# Mutational analysis of a nanobody designed against CheY

The starting design was a nanobody (VHH) that sat on a largely helical face of the chemotaxis protein CheY from an uncultured archaeon, using its three complementarity-determining regions (CDRs) and part of its framework. All structures and effects on binding described here were predicted by a model, and none was measured in a laboratory.

Target sequence: MPENLASVKHKRVLLAEDNELNRKVTLAMLKHLGYRADTVLNGIDVLLALKHKQYDLILMNVGLPVMDGLEATRQIRKLFRNGPKIIAVTAYALPGMKQKCLEAGMDDFIIKPVRLDELGTVLRNQLSHFGT

Starting nanobody: QVQLQESGGGLVQAGGSLRLSCAVSGISLDRRLTYWYRQAPGKQRELVAIILIDGGTKYADSAKGRFTISRDNTKNTVYLQMDNLKPEDTAVYYCNAIDKGDVYWGQGTQVTVSS

The predicted pose of the binder on its target:
Amino acid sequence: MPENLASVKHKRVLLAEDNELNRKVTLAMLKHLGYRADTVLNGIDVLLALKHKQYDLILMNVGLPVMDGLEATRQIRKLFRNGPKIIAVTAYALPGMKQKCLEAGMDDFIIKPVRLDELGTVLRNQLSHFGT
Amino acid sequence: QVQLQESGGGLVQAGGSLRLSCAVSGISLDRRLTYWYRQAPGKQRELVAIILIDGGTKYADSAKGRFTISRDNTKNTVYLQMDNLKPEDTAVYYCNAIDKGDVYWGQGTQVTVSS
């Protein structure tokens, strides 16, 4: 029996994405994969959401308004000692972007457009361990 | 007890300036994330400006080039200098601070920009 469906339902995902179409499409993908997600539209609201609920993973659009996803991640790592996994979602595959994401404290990244198979793989990889 | 108290709002003609102040007691603003939201009637609140923990500043596109957030740690006060005001800047402005995961809000100060 695949344990993954019950295991996935125990995992909470925060989607930080300001573009309405991208947000709706990504939520539909998350639902298809068996996740539930809460959404926020900017980097400050990521921080507020973390105050109110424990999240296992954040899908963090790098291009968030006001405080972008890299800076939001830096602030999270300063404010929360054992914060969630953070996956960058970015439109750019520029040289050095992976290093910038790692230096900000992100755990992985996805290049837009978000594809269902890639999203599923990244989420499973980041959420697969128990109490390690 | 943590208290945030905004002042400096009022009625101003388009193109004018206002300086909002947010006096904070109960926590030190040094190395604290502080920011301004605004909310116009019938609209969702909008994040306007941030001072990051390391002191850097960020602005909404609607505020860039016109608004400046700053902090005076000796007075434990955050400021929002608003220049070249437009009618669409009309809103209640709230200062906020985050300390140890807690979020503190002020009561707000009304800014009204007449055409």
């Amino acid at each position: 029996m695949p344990e993954n469906l019950a295991s996935v339902k125990h995992k909470r995902v925060l989607l930080a994405e300001d573009n309405e179409l991208n947000r709706k499409v990504t939520l539909a993908m998350l639902k298809h994969l068996g996740y539930r997600a809460d959404t926020v539209l900017n980097g400050i609201d990521v921080l507020l959401a973390l105050k109110h609920k424990q999240y296992d993973l954040i899908l963090m659009n790098v291009g968030l308004p006001v405080m972008d996803g890299l800076e939001a991640t830096r602030q999270i790592r300063k404010l929360f000692r054992n914060g969630p996994k953070i996956i960058a979602v970015t439109a750019y595959a520029l040289p050095g972007m992976k290093q910038k994401c790692l230096e900000a404290g992100m755990d992985d990244f996805i290049i837009k457009p978000v594809r269902l198979d890639e999203l599923g793989t990244v989420l499973r990889n980041q959420l697969s361990h128990f109490g390690t | 007890q943590v208290q945030l108290q905004e002042s400096g709002g009022g009625l101003v003609q388009a193109g004018g300036s206002l300086r909002l102040s947010c006096a904070v007691s109960g926590i030190s603003l040094d190395r604290r994330l502080t920011y301004w939201y605004r909310q116009a009637p019938g609209k969702q609140r909008e994040l306007v400006a941030i001072i990051l923990i390391d002191g850097g500043t960020k602005y909404a596109d609607s505020a860039k080039g016109r608004f400046t957030i700053s902090r005076d740690n000796t007075k434990n006060t955050v400021y929002l200098q608003m220049d070249n005001l437009k009618p669409e800047d009309t809103a209640v402005y709230y200062c906020n601070a985050i300390d140890k995961g807690d979020v503190y809000w002020g009561q707000g100060t009304q800014v009204t920009v007449s055409s």

Residues were numbered sequentially along each chain, without an antibody numbering scheme. Binder L33, Y35, L47 and I50 surrounded target I44, with the last two also covering target V66 and I50 reaching target M67. Binder Y37 and R45 met target D45 through a hydrogen bond and a salt bridge, respectively. CDR2 lay along the target helix bearing E71, Q75, K78 and L79, while CDR3 touched target L47, L48 and K51. Each mutant was made from, and compared with, the best design at that point, termed the incumbent.

1. Y35->L with L52->F was expected to reduce affinity greatly. Framework Y35 had rested against target I44, and L52 in CDR2 against target E71 and Q75. The mutant could not be placed reliably, so the effects of shrinking one side chain and enlarging the other remained unresolved.

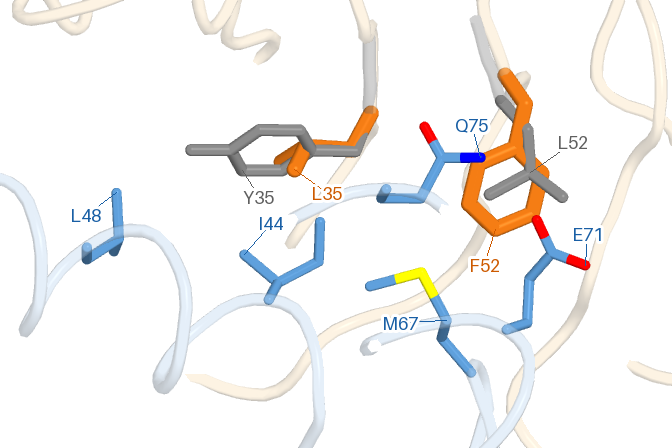
Y35->L and L52->F overlaid on the earlier pose, with old side chains gray, new ones orange, and target I44, L48, M67, E71 and Q75 blue. Each close-up shows one of several predicted models, with close polar atoms joined by dashes; the text counts only contacts that most of the models share.

2. L33->I, in CDR1, was expected to reduce affinity. The leucine had contacted target I44 and Q75, whereas isoleucine yielded no dependable binding geometry. Because the two are equal in size and differ in branching, shape probably mattered at this position.

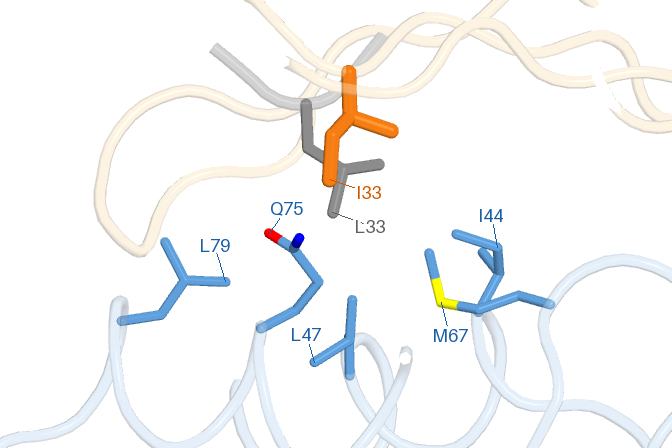
L33->I beside target I44, L47, M67, Q75 and L79.

3. R32->I, also in CDR1, was expected to enhance affinity greatly, and this mutant became the incumbent. Neither residue touched the target consistently. Elsewhere, binder I98 gained contact with target L48, and binder D99 and K100 formed backbone hydrogen bonds to target K51, while binder I53 lost its packing against target K78. The benefit therefore appeared indirect, perhaps arising from a better-seated CDR3.

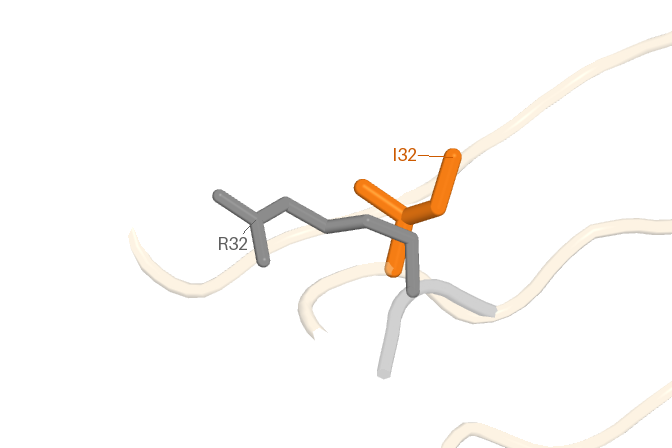
R32->I, with no target residue near enough to be drawn.

4. For L52->N with D102->V, a large reduction in affinity was expected. L52 had lain against target E71 and Q75, and D102 in CDR3 had only grazed target K51. No reliable complex emerged. Losing either the leucine's nonpolar surface or the aspartate's charge could have contributed.

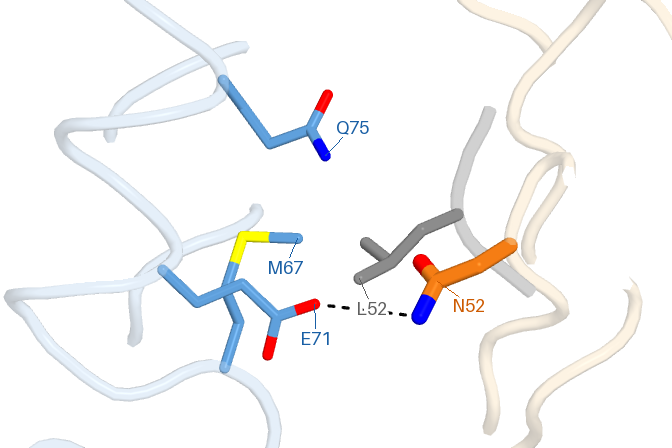
L52->N beside target M67, E71 and Q75.

5. Combining L33->I with I98->F was expected to reduce affinity sharply. L33 had touched target I44 and Q75, and I98 in CDR3 had covered target L47 and L48, but the mutant's placement was uncertain. The aromatic ring may have been too bulky, although L33->I had already been unfavorable alone.

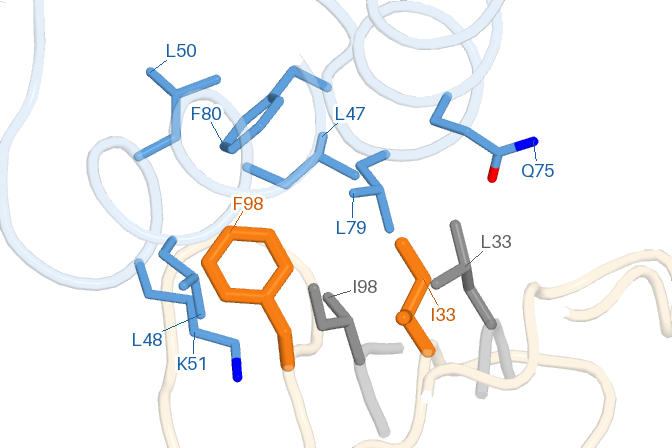
L33->I and I98->F among target L47, L48, L50, K51, Q75, L79 and F80.

6. I53->T with K100->R was expected to leave affinity essentially unchanged, and neither mutation was kept. I53 had only brushed target Q75 and L79, whereas threonine hydrogen-bonded to target K78. R100 preserved the lysine's backbone hydrogen bond to target K51 and its contact with target L79. It added a hydrogen bond to the backbone of target K78 but brought positive charge close to target R81, which may have offset the new bonds.

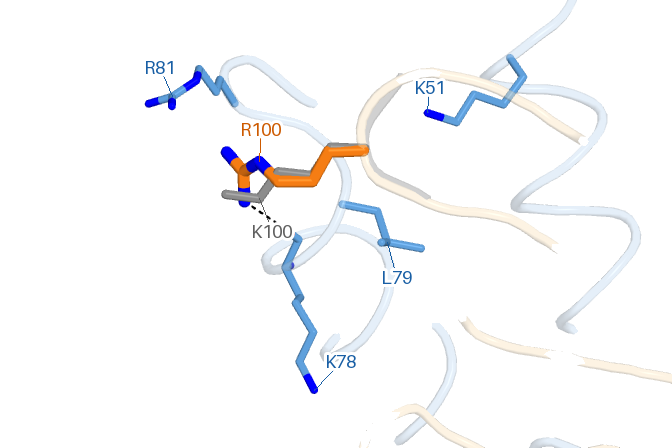
K100->R beside target K51, K78, L79 and R81.

7. A reduction in affinity was expected from K58->G, in CDR2. The lysine had leaned on target V66, which glycine scarcely reached. This suggested that the hydrocarbon portion of the lysine supplied useful packing.

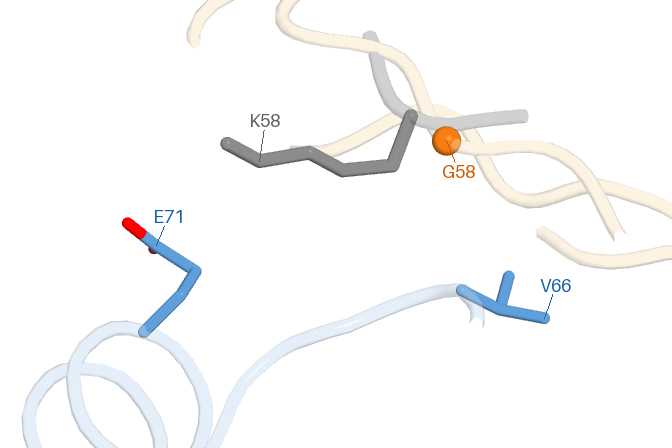
K58->G beside target V66 and E71.

8. I53->N with V103->Q was expected to reduce affinity substantially. I53 had made only marginal contact with target Q75 and L79, while V103 in CDR3 had sat against target L48 and K51. A polar amide might suit that target leucine poorly, but the mutant had no well-defined pose and the mutations were not tested separately.

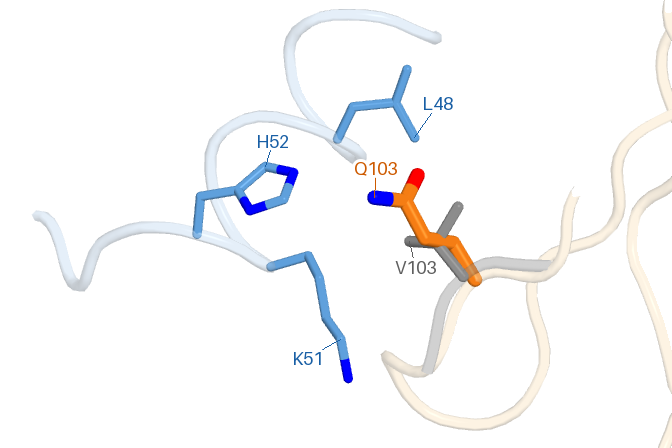
V103->Q beside target L48, K51 and H52.

9. Together, L29->A and R31->N were expected to enhance affinity, and both joined R32->I in the incumbent. Neither CDR1 position made persistent contact with the target before or after mutation, so the contacts did not explain the gain.

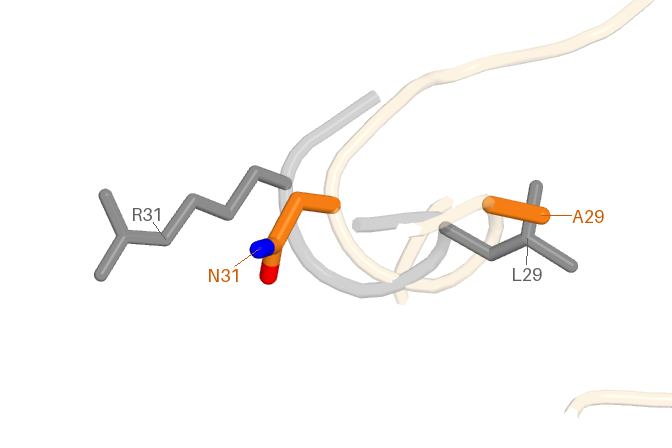
L29->A and R31->N, with no target residue close enough to show.

10. D102->Y was expected to reduce affinity greatly. Aspartate and tyrosine alike made only glancing contact with target K51, leaving the size of the loss unexplained. The aspartate may have supported the conformation of CDR3 or complemented the nearby positive charge.

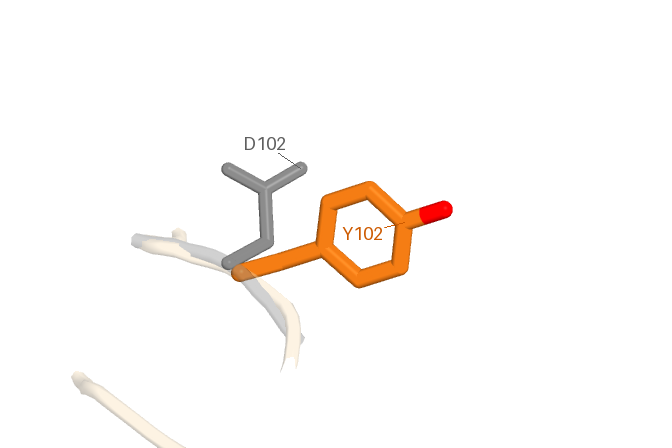
D102->Y, with no target residue within drawing distance.

11. With D30->S and L33->I, the expected reduction in affinity was large. D30 had lacked a stable target partner, while L33 had rested on target Q75. The mutant could not be positioned with confidence, as with the earlier I33 mutants, and the serine's contribution remained unknown.

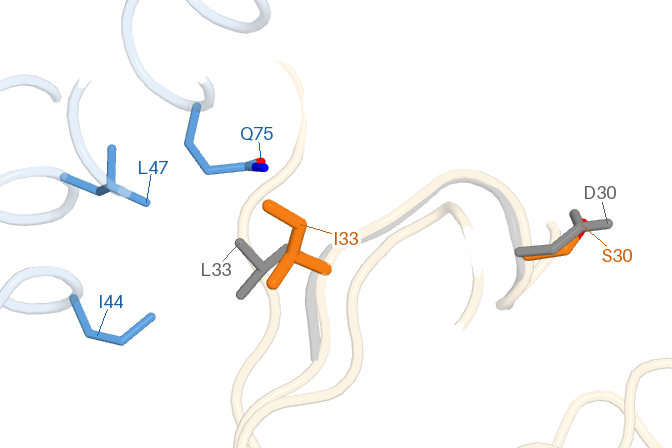
D30->S and L33->I overlaid on the earlier pose, with target I44, L47 and Q75.

12. L52->A with I98->L was expected to reduce affinity severely. L52 had contacted target E71 and Q75, and I98 target L47 and L48. The mutant gave no trustworthy pose. Both replacements were nonpolar, suggesting that size or branching mattered at one or both sites.

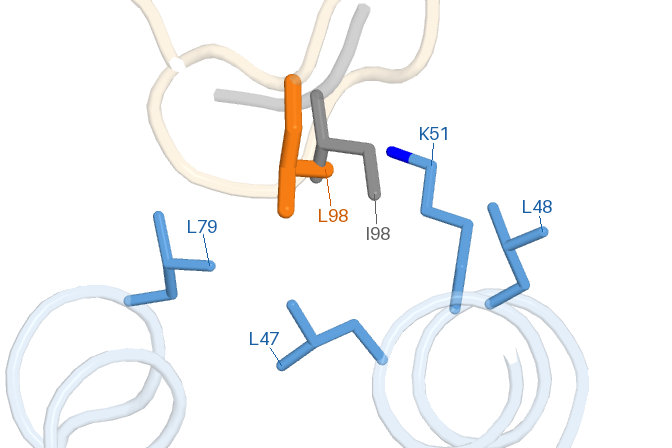
I98->L beside target L47, L48, K51 and L79.

13. L33->T alone was expected to reduce affinity greatly. Leucine had lain against target Q75, but no reliable arrangement was found with threonine. Like isoleucine, threonine branches next to the backbone, and it is also smaller and more polar. Both results were consistent with a preference for leucine's shape.

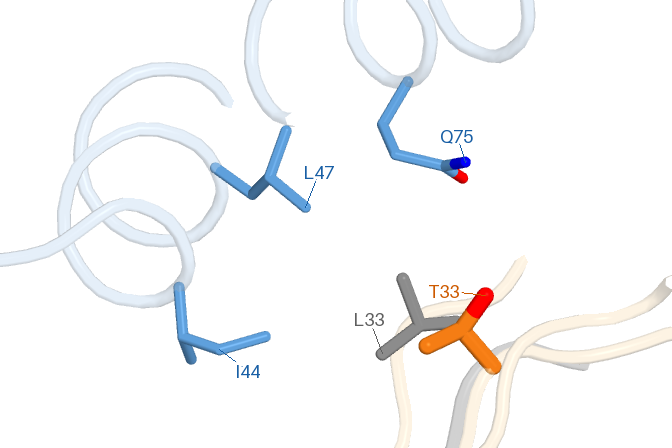
L33->T overlaid on the earlier pose, with target I44, L47 and Q75.

14. K58->N with K100->R was expected to reduce affinity. N58 retained contact with target V66 and added a hydrogen bond to its backbone. R100 behaved as in mutant 6, again approaching target R81. Binder L33 and Y35 gained contacts with target I44 and L48, respectively, and binder Y37 gained a hydrogen bond to target D45. These additions did not account for the loss, which might have reflected charge repulsion or removal of the long lysine at position 58.

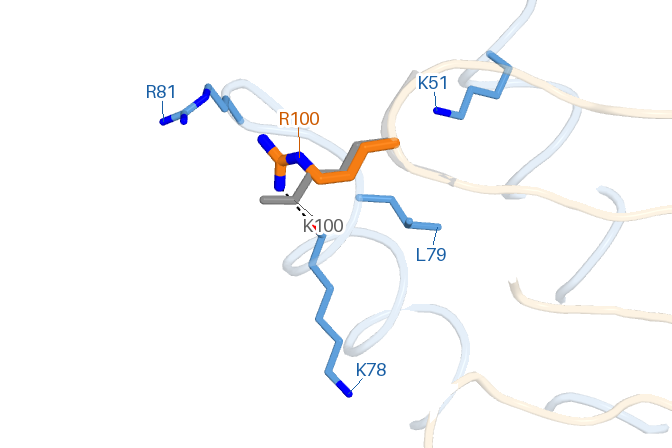
K100->R with target K51, K78, L79 and R81.

15. Enhanced affinity was expected from K100->M with G101->R, and both were carried forward. M100 kept the backbone hydrogen bond to target K51 and the contact with target L79, and also packed against target R81. Position 101 only skimmed target K51 as either residue. An uncharged, flexible chain plausibly suited the surface beside target R81, but neither mutation could be credited alone.

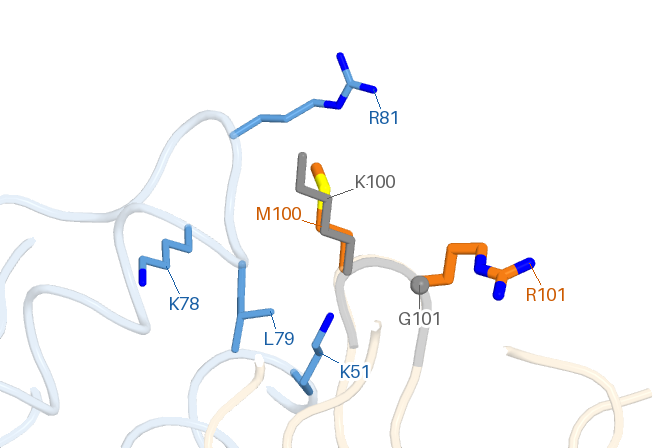
K100->M and G101->R beside target K51, K78, L79 and R81.

16. I50->L with L52->T, both in CDR2, was expected to reduce affinity. L50 still touched target I44 and M67 but lost target V66, while T52 kept the contacts with target E71 and Q75. Binder L33 and I53 gained packing against target I44 and L79, respectively, and binder D54 formed a salt bridge with target K78. Poorer coverage of target V66, or the smaller side chain at position 52, may have outweighed these gains.

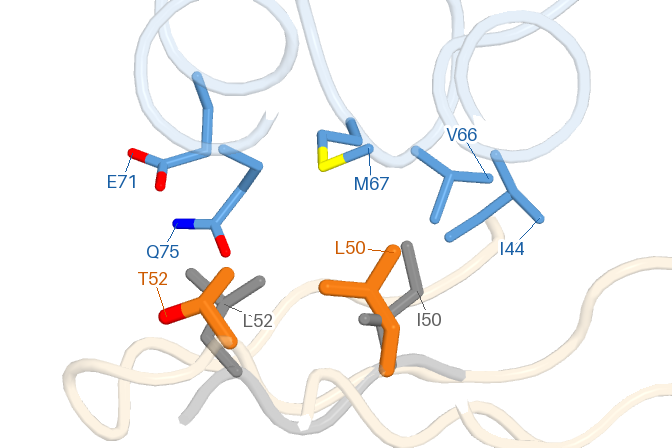
I50->L and L52->T beside target I44, V66, M67, E71 and Q75.

The best design overall was mutant 15, carrying L29->A, R31->N, R32->I, K100->M and G101->R. Its interface was predicted with confidence, and together the mutations were expected to enhance affinity greatly over the start.

Final nanobody: QVQLQESGGGLVQAGGSLRLSCAVSGISADNILTYWYRQAPGKQRELVAIILIDGGTKYADSAKGRFTISRDNTKNTVYLQMDNLKPEDTAVYYCNAIDMRDVYWGQGTQVTVSS

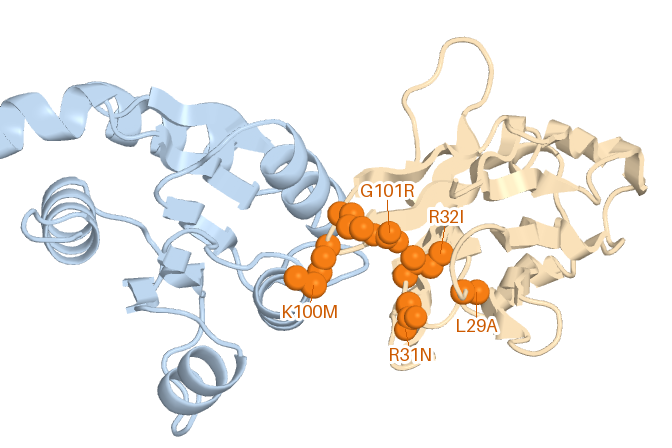
The final complex, with the target pale blue, the binder pale orange and side chains that differ from the start as orange spheres.

Overall, the predictions favored a binder that covered target I44, V66 and M67 with the largely nonpolar Y35, L47 and I50, and met target D45 with the hydroxyl of Y37 and the charge of R45. They favored leucines at binder positions 33 and 52 against target Q75, and a long lysine at 58 against target V66 and E71. Hydrophobic binder I98, V103 and W105 covered target L48, while binder D99 and M100 held target K51 through backbone hydrogen bonds. The predicted gains came from isoleucine at binder position 32 and the A29/N31 pair, all without steady target contact, and from the M100/R101 pair in CDR3.

The predictions disfavored isoleucine or threonine at binder position 33, glycine at 58 and tyrosine at 102. Every mutant that replaced binder Y35, I50, L52, I98 or V103 also lost ground, although these positions were changed only in double mutants. Added hydrogen bonds or salt bridges did not ensure a predicted gain. The favored course was to preserve the close-fitting nonpolar core and vary the loop residues around it.